The binder covered a patch of two helices and their neighboring loops on a heavy-metal-associated domain-containing protein from a Vallitaleaceae bacterium. Acidic side chains ran along much of this surface, with a small nonpolar area to one side.

Target sequence: MKRIVYKVDGIRNGTEKIQMKKALEKVTGVQEIAIDRVDSSIDIKYNPPATEDAITDTIESTGHEIKGESSDDSIVGGLDTNA

Starting antibody Fv: VH: EVQLVQSGPELKKPGASVKVSCKASGYIFTDHKINWVRQAPGQGLEWMGWIHAILDKSTYADDFKGRFVFSLDTSVSTAYLQISSLKAEDTAVYYCERGRNLDNWGQGTLVTVSS VL: DIQVTQSPSSLSASVGDRVTITCITSTDVGSKLNWYQQKPGKVPKLLISGASTLQPGVPSRFSGSGSGTDFTLTISSLQPEDVATYYCLQRQPLLPTFGQGTKVEIK

The predicted pose of the binder on its target:
Amino acid sequence: MKRIVYKVDGIRNGTEKIQMKKALEKVTGVQEIAIDRVDSSIDIKYNPPATEDAITDTIESTGHEIKGESSDDSIVGGLDTNA
Amino acid sequence: EVQLVQSGPELKKPGASVKVSCKASGYIFTDHKINWVRQAPGQGLEWMGWIHAILDKSTYADDFKGRFVFSLDTSVSTAYLQISSLKAEDTAVYYCERGRNLDNWGQGTLVTVSS
Amino acid sequence: DIQVTQSPSSLSASVGDRVTITCITSTDVGSKLNWYQQKPGKVPKLLISGASTLQPGVPSRFSGSGSGTDFTLTISSLQPEDVATYYCLQRQPLLPTFGQGTKVEIK
């Protein structure tokens, strides 16, 4: 199981949170979604065939800008992935 | 491997309609949006909009609100661009493209509109 | 909508010359700017994503720089096969916008 956390431009209300969650649930292979409106973060656990490309496509298509990301399965250690 | 294969060239008269197809393979069709991009002869690239099956949503750039309609047939992994009331200025190559970075392009479909 | 101004609109240079093309966006887009090459009669090809990330298979003479509103594509030593029109694309927010293109020719 892979995990990634995205920071976004802000989730302004409960309706946006529900819309985001419903969209991400439909991405094939997404297992768990935790959305934190205060932290403006989306924590996703997923298996193949889900990809970061499909997940980020979905997030952006709901009208949100991705500001940064971090991943437990990345070997890009020493690089700042929080942008 | 991701592939987008578009329908062949079209020759139409003003006032007709055209439907360009874009068949996708090599990925889960419904998990990604399809963009449409126009290029008139000798001109630059214009982003027209996108359609996304999961979101059941289409977004059109301002210049393409009206006569341009995007649709999908998920059973055959195919996106469509329909242009109604064709005008001479609609003569262009129309590209479909998959992804948020516009990095996977179809080969383009030339639509020629002349009387 | 975010406007993208690309310059120059065309240029002519000799083989081996250093070529620079610029894009300026009306709004801060961070690093969300891509560069494309379109050779005559071909589909566009992504060269650089995220302002500076060179795509696989793209020759190292291509590089990108910039952030915010000012972006540059550089060809360090122009080759005959680089004759093409180059486009920048801002992809933030949801509504991407292409620059108008820069036609590069060999003199």

Binder residues are marked heavy or light, and unmarked residues belong to the target. Numbering is sequential along each chain and follows no antibody scheme. Every structure and outcome here was computed, and none was measured.

## Trial 1: Heavy 31 and light 92

Heavy D31->V / light Q92->Y was predicted to be strongly deleterious relative to the starting design. The aspartate had rested against V27 and hydrogen-bonded to the T28 backbone, while the glutamine had hydrogen-bonded to E65. The variant could not be placed reliably on the target. Losing those bonds may have mattered, but neither change was tested alone.

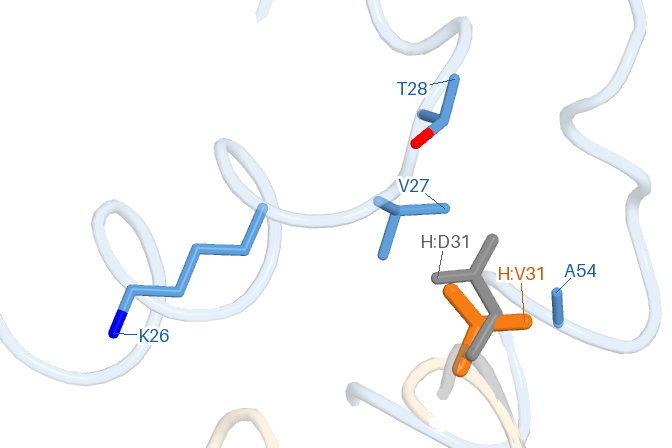
Heavy D31->V near target K26, V27, T28 and A54, with the old side chain gray, the new one orange and target residues blue. These views use one predicted model apiece and draw its polar contacts as dashes; the text follows the consensus of the predictions, so the two can differ.

## Trial 2: Light 94

With light L94->F, predicted binding was essentially unchanged. The CDR-L3 leucine had touched G63, and the larger ring reached H64 as well. That extra contact brought no clear advantage, so the starting design remained the current lead.

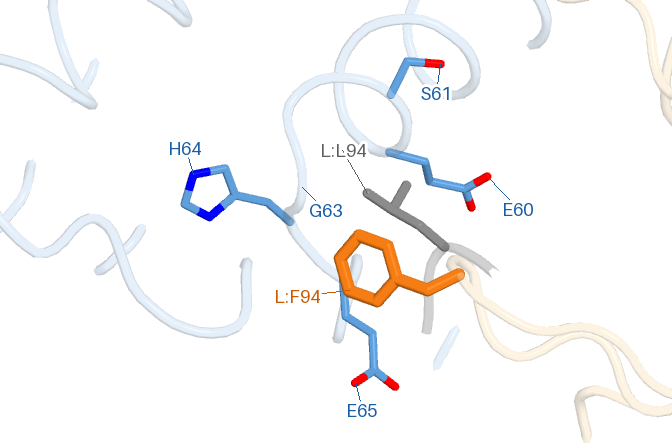
Light L94->F beside target G63, H64 and their neighbors.

## Trial 3: Heavy 33

Heavy K33->R was predicted to stabilize the complex greatly and was carried forward. Both CDR-H1 residues met D57 through packing, a salt bridge and a backbone hydrogen bond, and both hydrogen-bonded to S61. Elsewhere, heavy I28 lost touch with T28, and the hydrogen bonds from heavy H52 to D57 and from light K32 to the I66 backbone disappeared.

The contacts alone therefore did not explain the gain. Arginine's broad guanidinium group may have bridged the acid and the hydroxyl with better geometry than lysine's single amine.

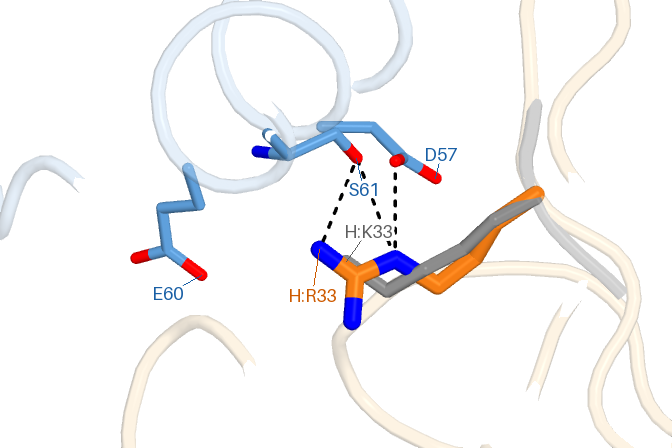
Heavy K33->R with target D57, E60 and S61.

## Trial 4: Heavy 54

Predicted binding was sharply reduced from the new current lead by heavy I54->E. In CDR-H2, isoleucine had nestled against A23, K26 and V27, whereas the glutamate variant found no convincing placement. Despite the nearby lysine, this largely nonpolar spot probably offered too little to repay stripping water from a carboxylate.

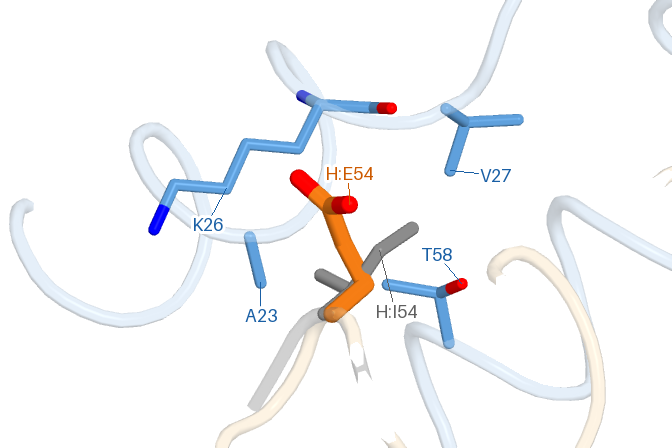
Heavy I54->E, overlaid on the earlier design's pose, near target A23, K26, V27 and T58.

## Trial 5: Heavy 100 and light 91

Together, heavy R100->P / light R91->H were predicted to destabilize the complex severely. Both arginines had formed salt bridges with E60, and heavy R100, in CDR-H3, had also hydrogen-bonded to T56 and, through its backbone, to D57. Proline, which has neither a charge nor a backbone NH, merely lay against D53 and D57, and the histidine made no lasting contact. New interactions, including a salt bridge from heavy R33 to E60, did not compensate.

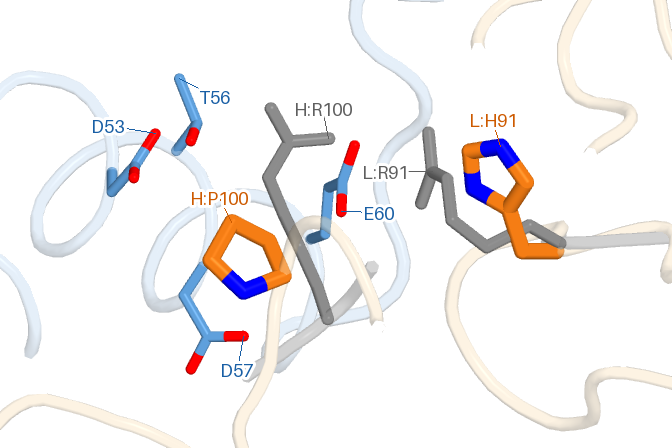
Heavy R100->P / light R91->H with target D53, T56, D57 and E60.

## Trial 6: Light 91

On its own, light R91->L was predicted to be highly deleterious. Leucine gave up the salt bridge to E60 and found no steady partner, although heavy R33 again engaged that acid. Because heavy R100 was still present, this trial suggested that the CDR-L3 arginine mattered in its own right.

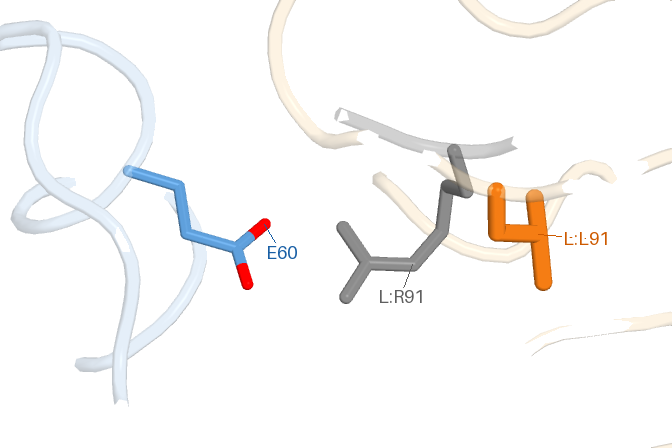
Light R91->L next to target E60.

## Trial 7: Heavy 33

Heavy R33->G greatly reduced predicted binding. Glycine removed the side chain that had linked D57 and S61, and no dependable model of the complex emerged. The lost charge and reach were likely causes, perhaps compounded by a more flexible loop.

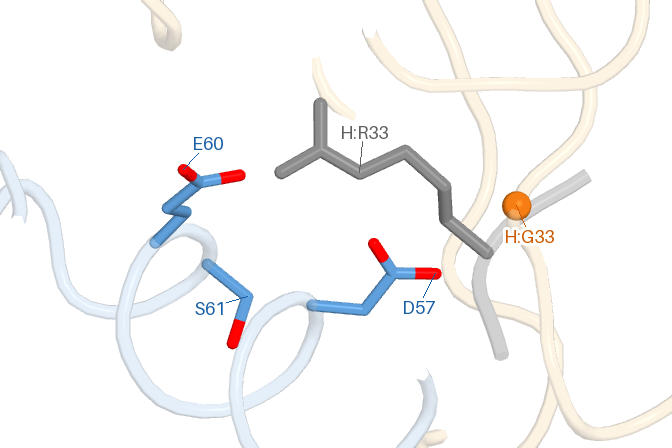
Heavy R33->G near target D57, E60 and S61.

## Trial 8: Light 93

The prediction for light P93->R was strongly deleterious. This CDR-L3 proline had fitted against E60, H64 and E65. Arginine instead formed salt bridges with D9 and E65, while, among other shifts, heavy R33 lost its hydrogen bond to S61 and heavy R98 its salt bridge to D53. Proline's compact shape and rigid backbone were apparently worth more than another positive charge, even on an acidic target.

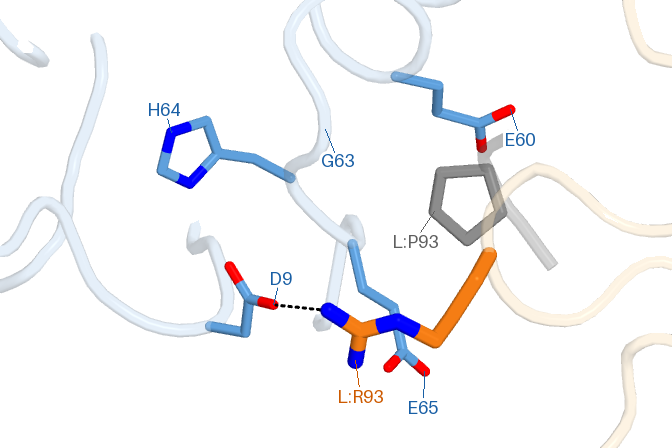
Light P93->R among target D9, E60, G63, H64 and E65.

## Trial 9: Heavy 100 and light 94

Heavy R100->N / light L94->R left predicted binding much reduced. Asparagine still touched D57 but lacked the old hydrogen bonds and the E60 salt bridge, and light R94 kept contact with G63 while letting go of S61. The binder also shifted, and salt bridges to D53 and E65 were lost. Either change could have contributed.

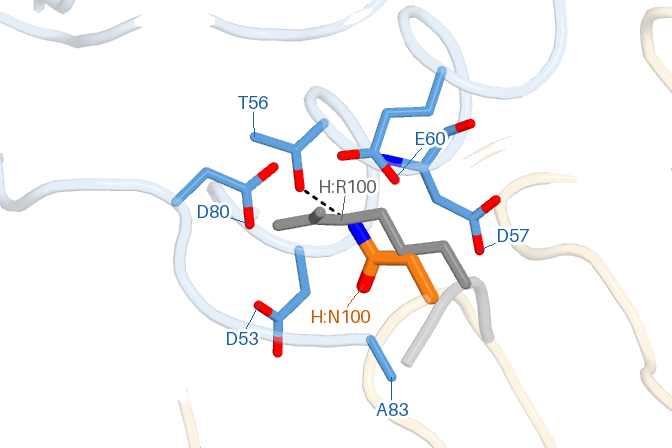
Heavy R100->N with nearby target residues, including D53, T56, D57 and E60.

## Trial 10: Heavy 99 and 100

The adjacent changes heavy G99->D / heavy R100->Y were predicted to destabilize the complex substantially. Glycine had only grazed D57, but aspartate brought a negative charge close to both D53 and D57. Tyrosine sustained none of the arginine's contacts. Repulsion and lost attraction plausibly added up, though their shares could not be separated.

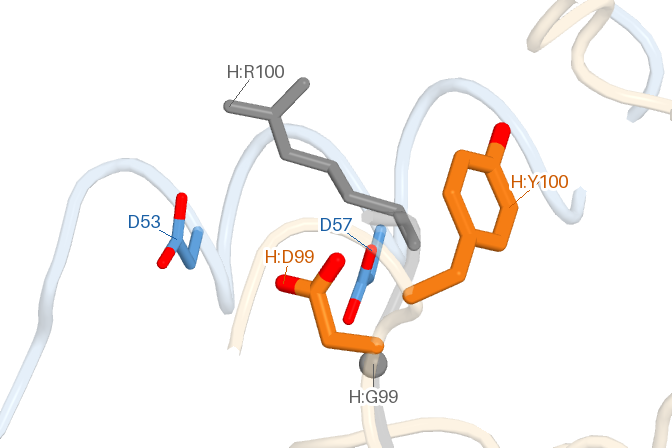
Heavy G99->D / heavy R100->Y near target D53 and D57, with the old binder overlaid on the new pose.

## Trial 11: Heavy 28

Heavy I28->W was predicted to be deleterious. The CDR-H1 isoleucine had leaned on P49, and tryptophan covered both P49 and T28, while heavy L55 lost contact with T62. The bulky ring may have disturbed the fit elsewhere, but the contacts gave no firm explanation.

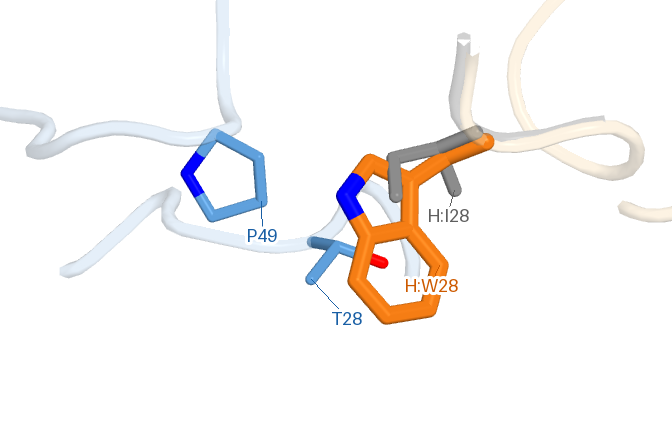
Heavy I28->W beside target T28 and P49.

## Trial 12: Heavy 50 and light 32

After heavy W50->I / light K32->T, predicted binding was steeply reduced. The CDR-H2 tryptophan had pressed against S61, and the CDR-L1 lysine had formed a salt bridge with E65. Both replacements were smaller and threonine was uncharged, so lost reach and charge pairing were plausible causes. The variant's position was too uncertain to confirm either.

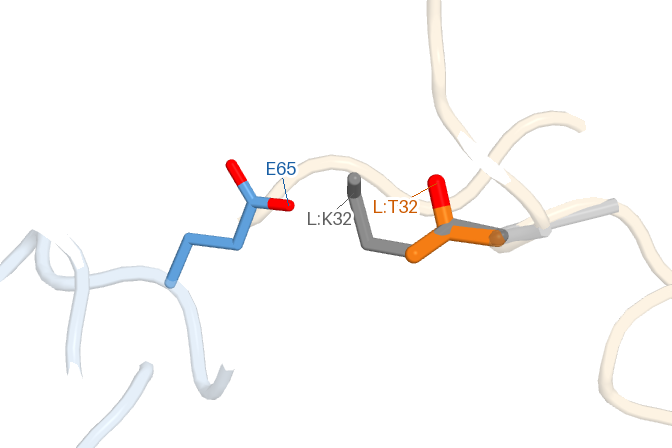
Light K32->T, overlaid on the earlier design's pose, near target E65.

## Trial 13: Heavy 55

Heavy L55->P was predicted to be very deleterious. Leucine had covered S61 and T62, and the proline variant settled into no trustworthy binding mode. Proline may have both removed that packing and distorted CDR-H2.

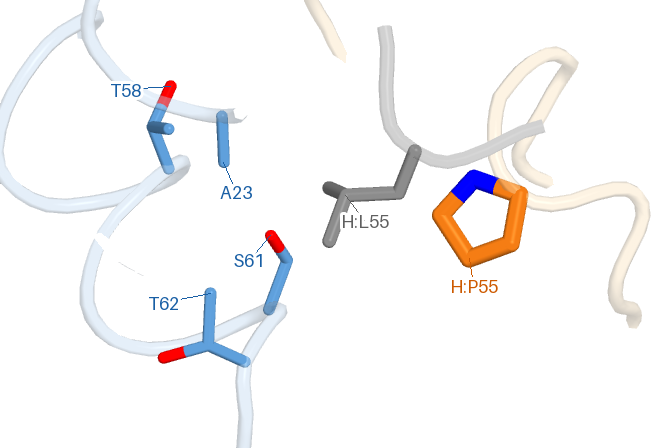
Heavy L55->P with target A23, T58, S61 and T62.

## Trial 14: Heavy 33

For heavy R33->Y, the prediction was a large destabilization of the complex. Arginine had held D57 and S61, but with tyrosine the interface could not be modelled with confidence. Taken with the lysine and glycine results, this suggested that the site needed a long, positive side chain, and that bulk and a hydroxyl were no substitute.

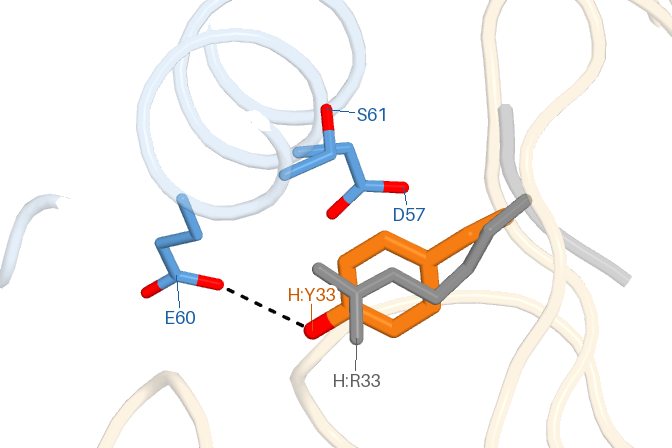
Heavy R33->Y beside target D57, E60 and S61.

## Trial 15: Heavy 31 and 32

Heavy D31->N / heavy H32->F improved predicted binding, and both CDR-H1 changes were kept. Asparagine preserved the V27 contact and the hydrogen bond to the T28 backbone, gave up another bond to T28 and gained contact with A54. Phenylalanine extended histidine's packing on D53 and A54 to D57, and heavy H52 regained its hydrogen bond to D57. Shedding a negative charge near an acidic helix and broadening the packing could each have helped, but the credit belonged to the pair.

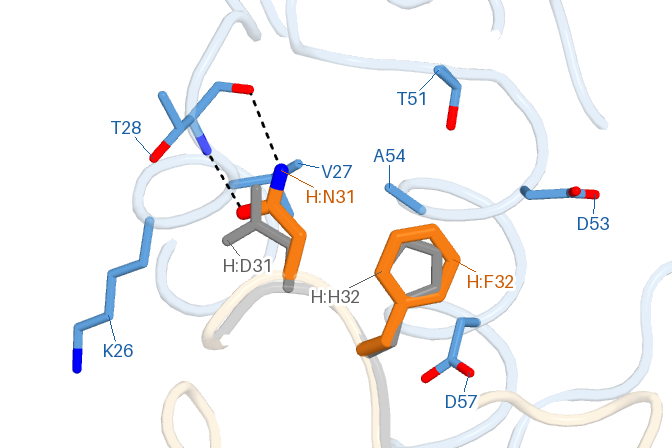
Heavy D31->N / heavy H32->F with target residues including V27, T28, D53, A54 and D57.

## What the predictions favored

The best design carried heavy D31->N / heavy H32->F / heavy K33->R, and its predicted binding was greatly improved over the start, with a confidently modelled interface.

Final sequence: VH: EVQLVQSGPELKKPGASVKVSCKASGYIFTNFRINWVRQAPGQGLEWMGWIHAILDKSTYADDFKGRFVFSLDTSVSTAYLQISSLKAEDTAVYYCERGRNLDNWGQGTLVTVSS VL: DIQVTQSPSSLSASVGDRVTITCITSTDVGSKLNWYQQKPGKVPKLLISGASTLQPGVPSRFSGSGSGTDFTLTISSLQPEDVATYYCLQRQPLLPTFGQGTKVEIK

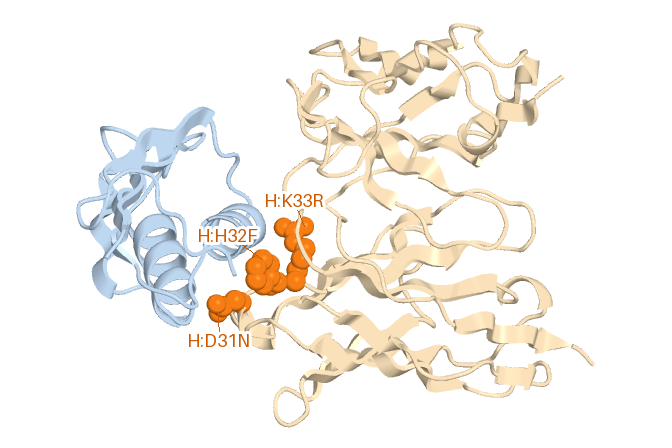
The whole final complex, with the target pale blue, the binder pale orange and side chains that differ from the start as orange spheres.

The predictions favored well-placed positive charge along the acidic helix: arginine at heavy 33 for D57 and S61, and at light 91 for E60. Heavy R100, spanning T56, D57 and E60, also appeared important, as did light K32 at E65 and heavy W50 at S61, although these were only changed in pairs.

Around that core, they favored nonpolar packing from heavy I54 and heavy L55, a compact proline at light 93, and the neutral pairing of heavy N31 with heavy F32. Light 94 accepted leucine or phenylalanine. They disfavored removing the core arginines, adding acid at heavy 54 and possibly heavy 99, and placing tryptophan at heavy 28, proline at heavy 55 or arginine at light 93. Extra contacts or salt bridges alone were no assurance of better predicted binding.